User: What chemical problem does a binder face on the PTS system N,N'-diacetylchitobiose-specific EIIA component?

Target: MAGLAQELERIMEQETVVMDIICNAGEARSLCFEALALARKSEFDNAQASLKQAKECLNRAHLTQTQLIEADQGEGKVPMTLVMVHAQDHLMTTILAHELATEMVELHQKLAEK

Starting 68-residue minibinder: MTKKELLQFMADYFERQEKRYKKGLLPNPFFTKEDLKELRYLYDEAKKNPDSEELRRAFMMGVIKMAQ

Reply: It must cover a greasy helical patch while accommodating the acids around it. Target M19, I22 and C23 offer nonpolar surface to binder helices 1 and 3, with target E15 at one end and E27 and E34 at the other. All structures and binding changes here are computed from predicted interfaces, not measured.

User: True or false: M1N, R16N, P27Y and M60H together weaken predicted binding.

Reply: True, it becomes far weaker. In the parent sequence, meaning the best design so far, binder M1 rests on target T16, R16 pairs with target E27, P27 meets target F33, and M60 covers target E15 and M19. The candidate has no reliable bound arrangement, and no single change can be blamed.

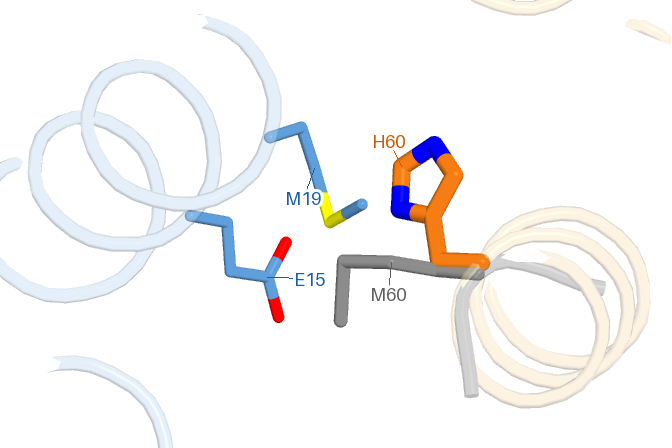
M60H is shown with target E15 and M19, with the old side chain gray, the new one orange and target residues blue. Dashes in these pictures mark polar contacts in a single prediction; the discussion ignores those that don't recur across predictions.

User: In which direction does E53D push binding?

Reply: Nowhere; the prediction stays about level. Neither acid at this helix 3 position holds a steady target contact, though binder L6 slips off target T16.

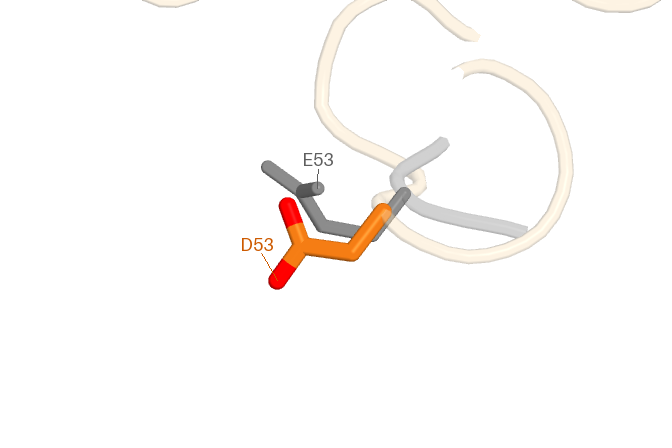
E53D is shown with no target residue close enough to draw.

User: Does binding get worse or better with Q17H, R57E, M60L and Q68I?

Reply: Far worse, the prediction says, with no dependable placement. Beforehand, binder Q17 hydrogen-bonds to target S30, R57 pairs with target E15, M60 covers target M19, and Q68 touches target H86. Putting an acid beside target E15 plausibly hurts, but that change is not isolated.

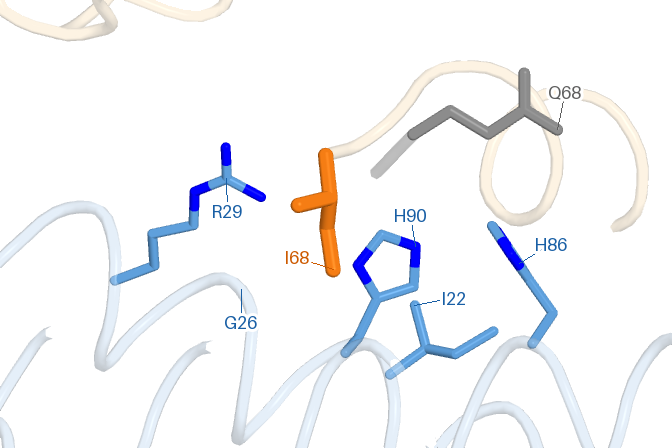
Q68I is shown with target I22, G26, R29, H86 and H90.

User: Are K3L, R20F, L26Q and P27D together predicted to strengthen or weaken binding?

Reply: To weaken it greatly, leaving the docking uncertain. Phenylalanine cannot reproduce binder R20's salt bridges to target E27 and E34. The other changes may matter too, since the parent's K3 lies against target M12, L26 grazes target S30, and P27 meets target F33.

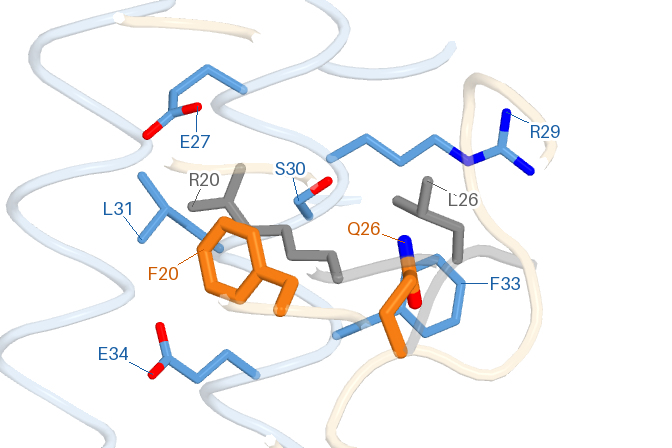
R20F and L26Q are shown with target E27, S30, F33 and E34.

User: Do R20H, P27L, R56E and A67H make the association less stable?

Reply: Yes, far less stable in the model, which finds no convincing fit. Binder R20 and R56 give up arginines that pair with target glutamates, and E56 may repel target E15. Binder P27's contact with target F33 and A67's backbone hydrogen bond to target H90 could also suffer.

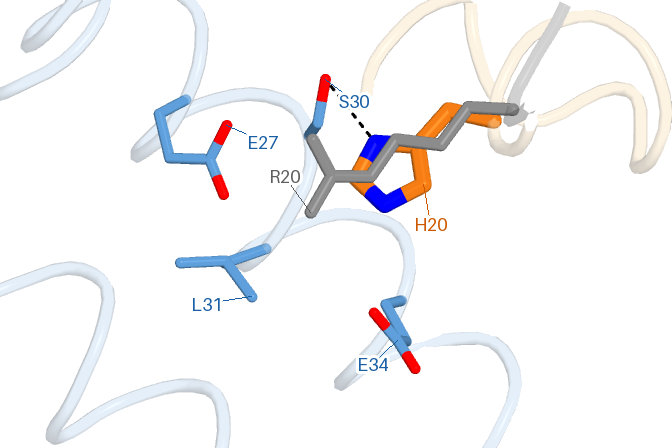
R20H is shown with target E27, S30, L31 and E34.

User: True or false: Q68T makes this a weaker binder.

Reply: False; predicted binding barely shifts. The binder's last residue trades its contact with target H86 for one with target R29 and a backbone hydrogen bond to target H90, apparently an even exchange.

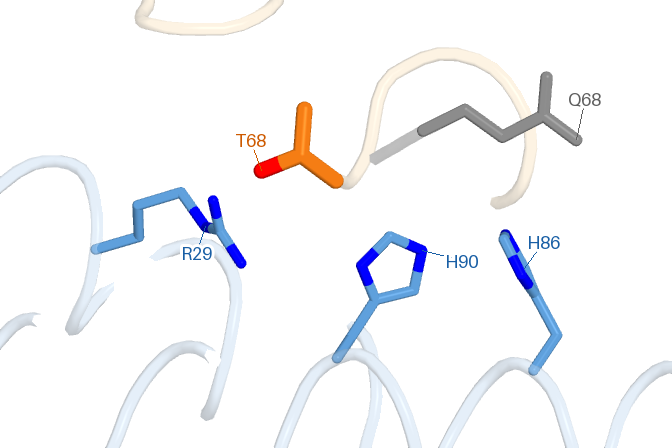
Q68T is shown with target R29, H86 and H90.

User: Which way do M10W, Y13L, R56Y and Q68L push binding?

Reply: Sharply downward in the prediction, with no trustworthy complex. In the parent sequence, M10 touches target M19, Y13 covers target C23 and G26, R56 pairs with target E15, and Q68 meets target H86. Reshaping helix 1's packing while removing a salt bridge may be too disruptive.

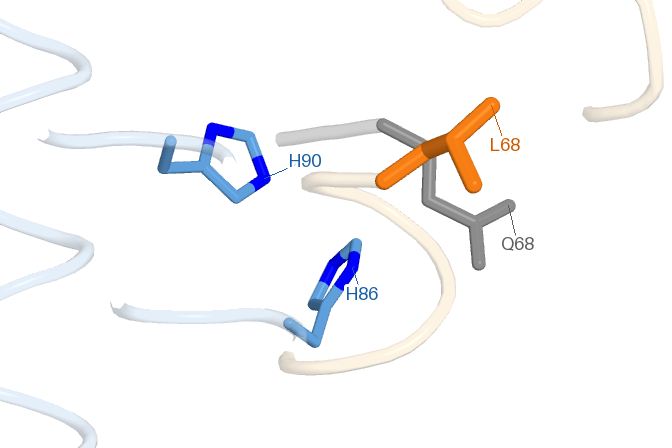
Q68L is shown with target H86 and H90.

User: Is binding worse or better with K3A, R16S, R20L and R57I?

Reply: Much worse, as modelled, and the binder's position is unresolved. Alanine shortens the binder side chain lying on target M12, while the arginine replacements remove partners for target E15, E27 and E34. Losing so much positive charge against an acidic surface is a likely cause.

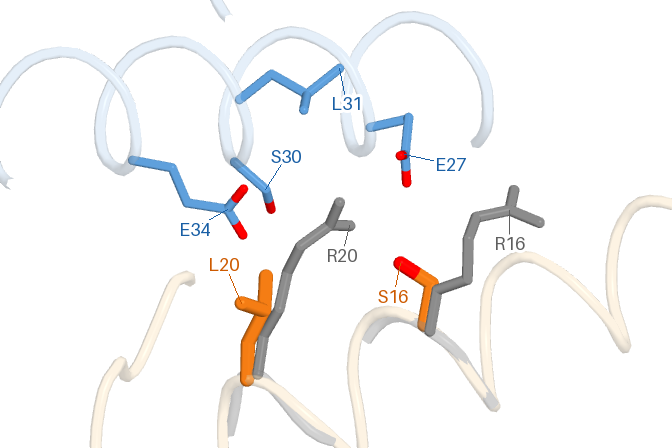
R20L and R16S are laid onto the parent's pose beside target E27, S30, L31 and E34.

User: Is M60F predicted to strengthen or weaken binding?

Reply: To weaken it. This helix 3 residue keeps its contacts with target E15 and M19 and adds V18, while binder F9 also reaches target M19. The added contacts do not explain the loss; perhaps a rigid ring fits less comfortably than flexible methionine.

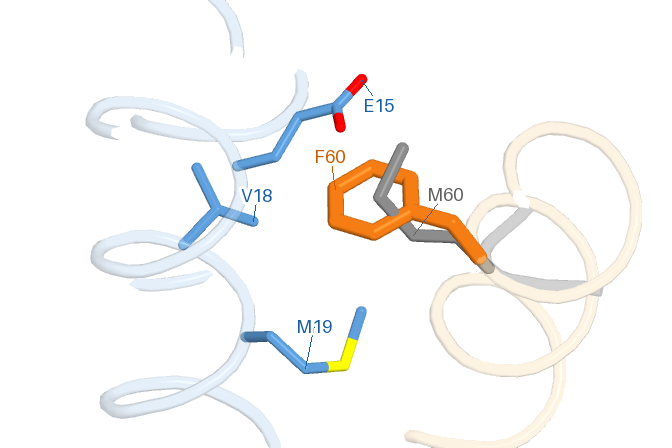
M60F is shown with target E15, V18 and M19.

User: Does Y13F make the association less stable?

Reply: No, computed stability is about the same. The helix 1 ring still covers target C23 and G26 and now touches E27, while binder E53 sits near the like charge of target E15. Tyrosine's hydroxyl appears dispensable.

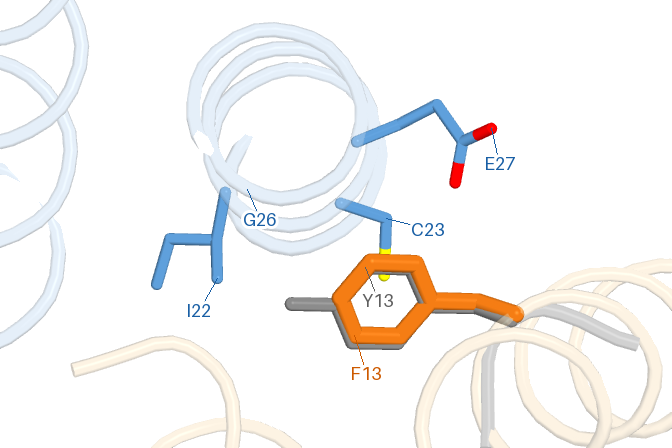
Y13F is shown with target I22, C23, G26 and E27.

User: True or false: Q68F weakens binding.

Reply: False; expected binding hardly moves. The binder's terminal side chain leaves target H86 for R29, while binder I64 gains contact with target V18 and a backbone hydrogen bond to target H86. The starting design remains the parent sequence.

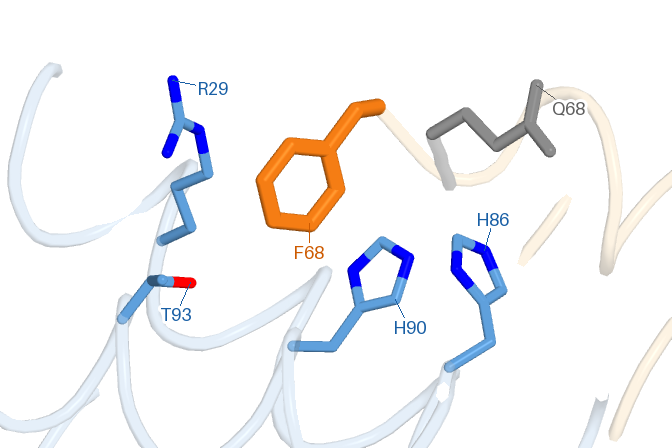
Q68F is shown with target R29, H86, H90 and T93.

User: In which direction do K3Y, R20H, M60N and I64D push binding?

Reply: Steeply downward by prediction, with no settled binding mode. Binder M60 and I64 normally cover target M19, with I64 also on target I22, and polar replacements probably suit that greasy surface poorly. Binder R20's salt bridges and K3's contact with target M12 are also at stake.

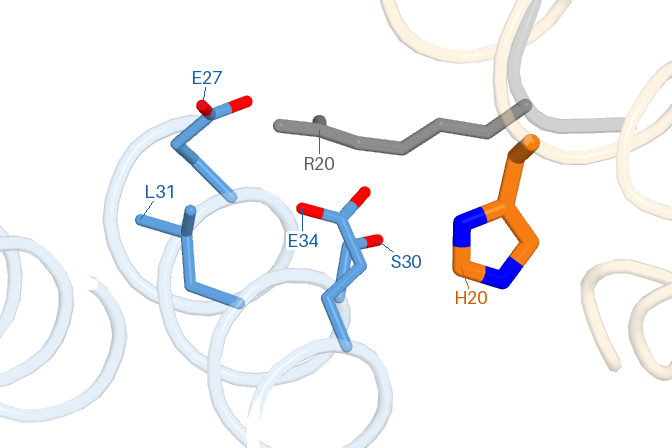
R20H is laid onto the parent's pose beside target E27, S30, L31 and E34.

User: Does binding get worse or better with L36F?

Reply: Better, the model predicts, so this candidate becomes the parent sequence. Neither side chain at this helix 2 position steadily touches the target. Elsewhere, binder L6 gains target M12, binder L25 gains target S30 and F33, and binder P27 leaves target F33. The larger residue may act indirectly by repositioning the binder's loop.

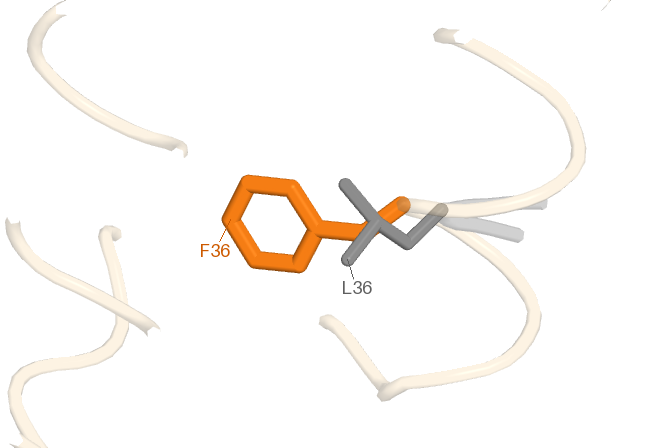
L36F is shown with no target residue close enough to draw.

User: Is Y13W predicted to strengthen or weaken binding?

Reply: To weaken it. Tryptophan stays on target C23 and hydrogen-bonds to its backbone, but loses tyrosine's contacts with target G26 and E27. Binder L25 also leaves target S30 and F33, though binder P27 regains the latter. The flat spot over the target's glycine may suit a smaller ring.

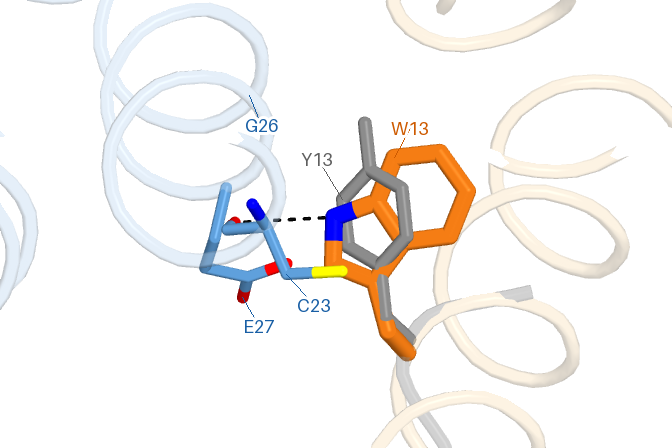
Y13W is shown with target C23, G26 and E27.

User: Do D12E, N28S, A67N and Q68V make the association less stable?

Reply: No, modelled stability is similar. Binder position 12 still has no steady contact, 28 still grazes target R29, and 68 still meets target H86. Binder N67 keeps alanine's packing against target I22 and H90, adding a backbone hydrogen bond to the histidine without evident benefit.

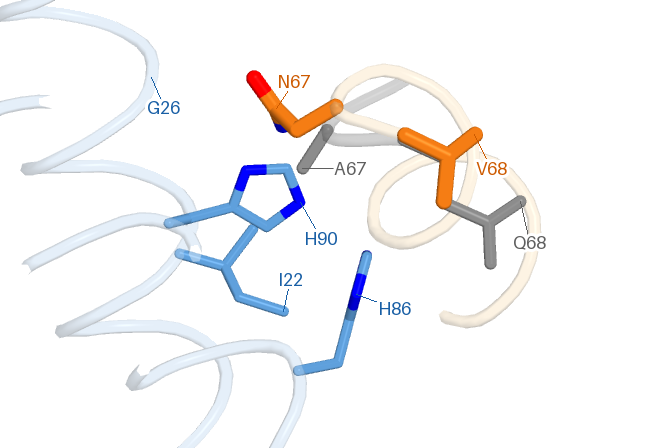
A67N and Q68V are shown with target I22, G26, H86 and H90.

User: True or false: K3R, L26F, P29K and E53D together weaken binding.

Reply: False; predicted binding strengthens, and all four enter the parent sequence. Binder R3 keeps lysine's contact with target M12, while loop positions 26 and 29 still lack steady contacts. Binder D53 grazes target L8, whereas E53 sat near the like-charged target E15. Binder R56 gains target M12, and binder P27 replaces L25 on target F33. Reduced repulsion may help, but E53D alone is neutral in the starting design, so no single change earns the credit.

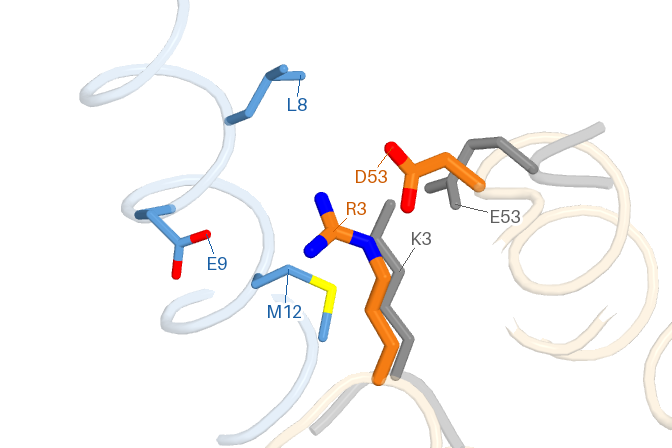
K3R and E53D are shown with target L8, E9 and M12.

User: Which way does R57F push binding?

Reply: Nowhere much, by prediction, so the parent sequence keeps R57. Its salt bridge from helix 3 to target E15 gives way to a glancing touch. New hydrogen bonds from binder Q68 to target R29 and H86 may compensate, or binder R56 may suffice as that acid's partner.

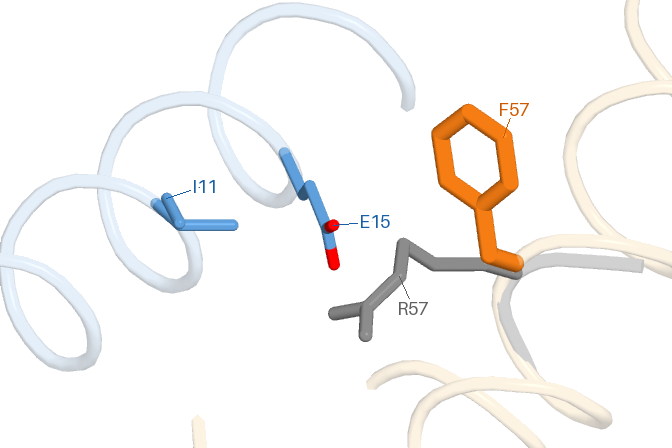
R57F is shown with target I11 and E15.

User: Is binding worse or better with Y43K?

Reply: Better, as computed, and the change is kept. Neither residue at this helix 2 position steadily contacts the target. Binder Q17 gains a hydrogen bond to target E27, and binder L6 leaves target M12. Extra positive charge may favor the acidic site, but the contacts do not settle the cause.

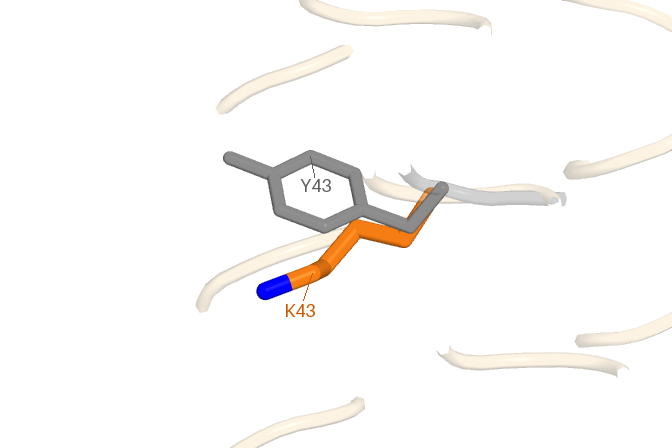
Y43K is shown with no target residue close enough to draw.

User: Which design is best overall?

Reply: The one carrying K3R, L26F, P29K, L36F, Y43K and E53D, which is predicted to bind far better than the start, with a confidently modelled interface.

Final sequence: MTRKELLQFMADYFERQEKRYKKGLFPNKFFTKEDFKELRYLKDEAKKNPDSDELRRAFMMGVIKMAQ

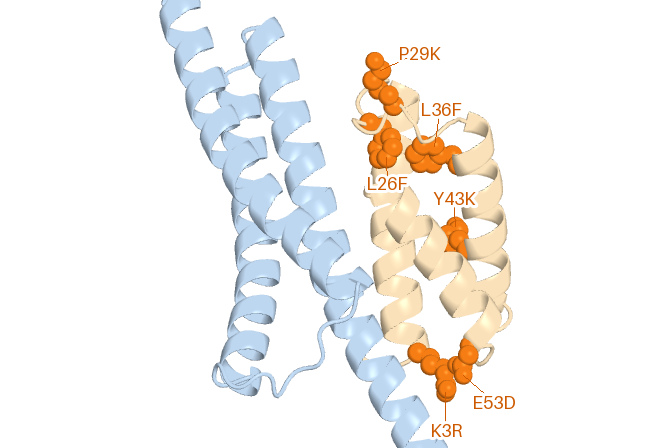
The final complex shows the target in pale blue and the binder in pale orange, with side chains that differ from the start as orange spheres.

User: What does this target want from a binder?

Reply: The predictions favor a nonpolar center flanked by positive charge. Binder L6, M10, M60, V63 and I64 surround target M19, while binder F9 and Y13 cover target C23. Binder position 60 prefers methionine to phenylalanine, and position 13 prefers tyrosine or phenylalanine to tryptophan.

At the edges, binder R16 and R20 pair with target E27, R20 also reaches target E34, and Q17 hydrogen-bonds to target E27 and S30. Binder R56 and R57 meet target E15, though R57 alone is replaceable. Binder position 68 tolerates varied side chains, and F36 and K43 improve predicted binding without steady target contacts.

The predictions disfavor combinations that strip the arginines, face the target's glutamates with acids or make the center polar, although those warnings rest on candidates with several simultaneous changes.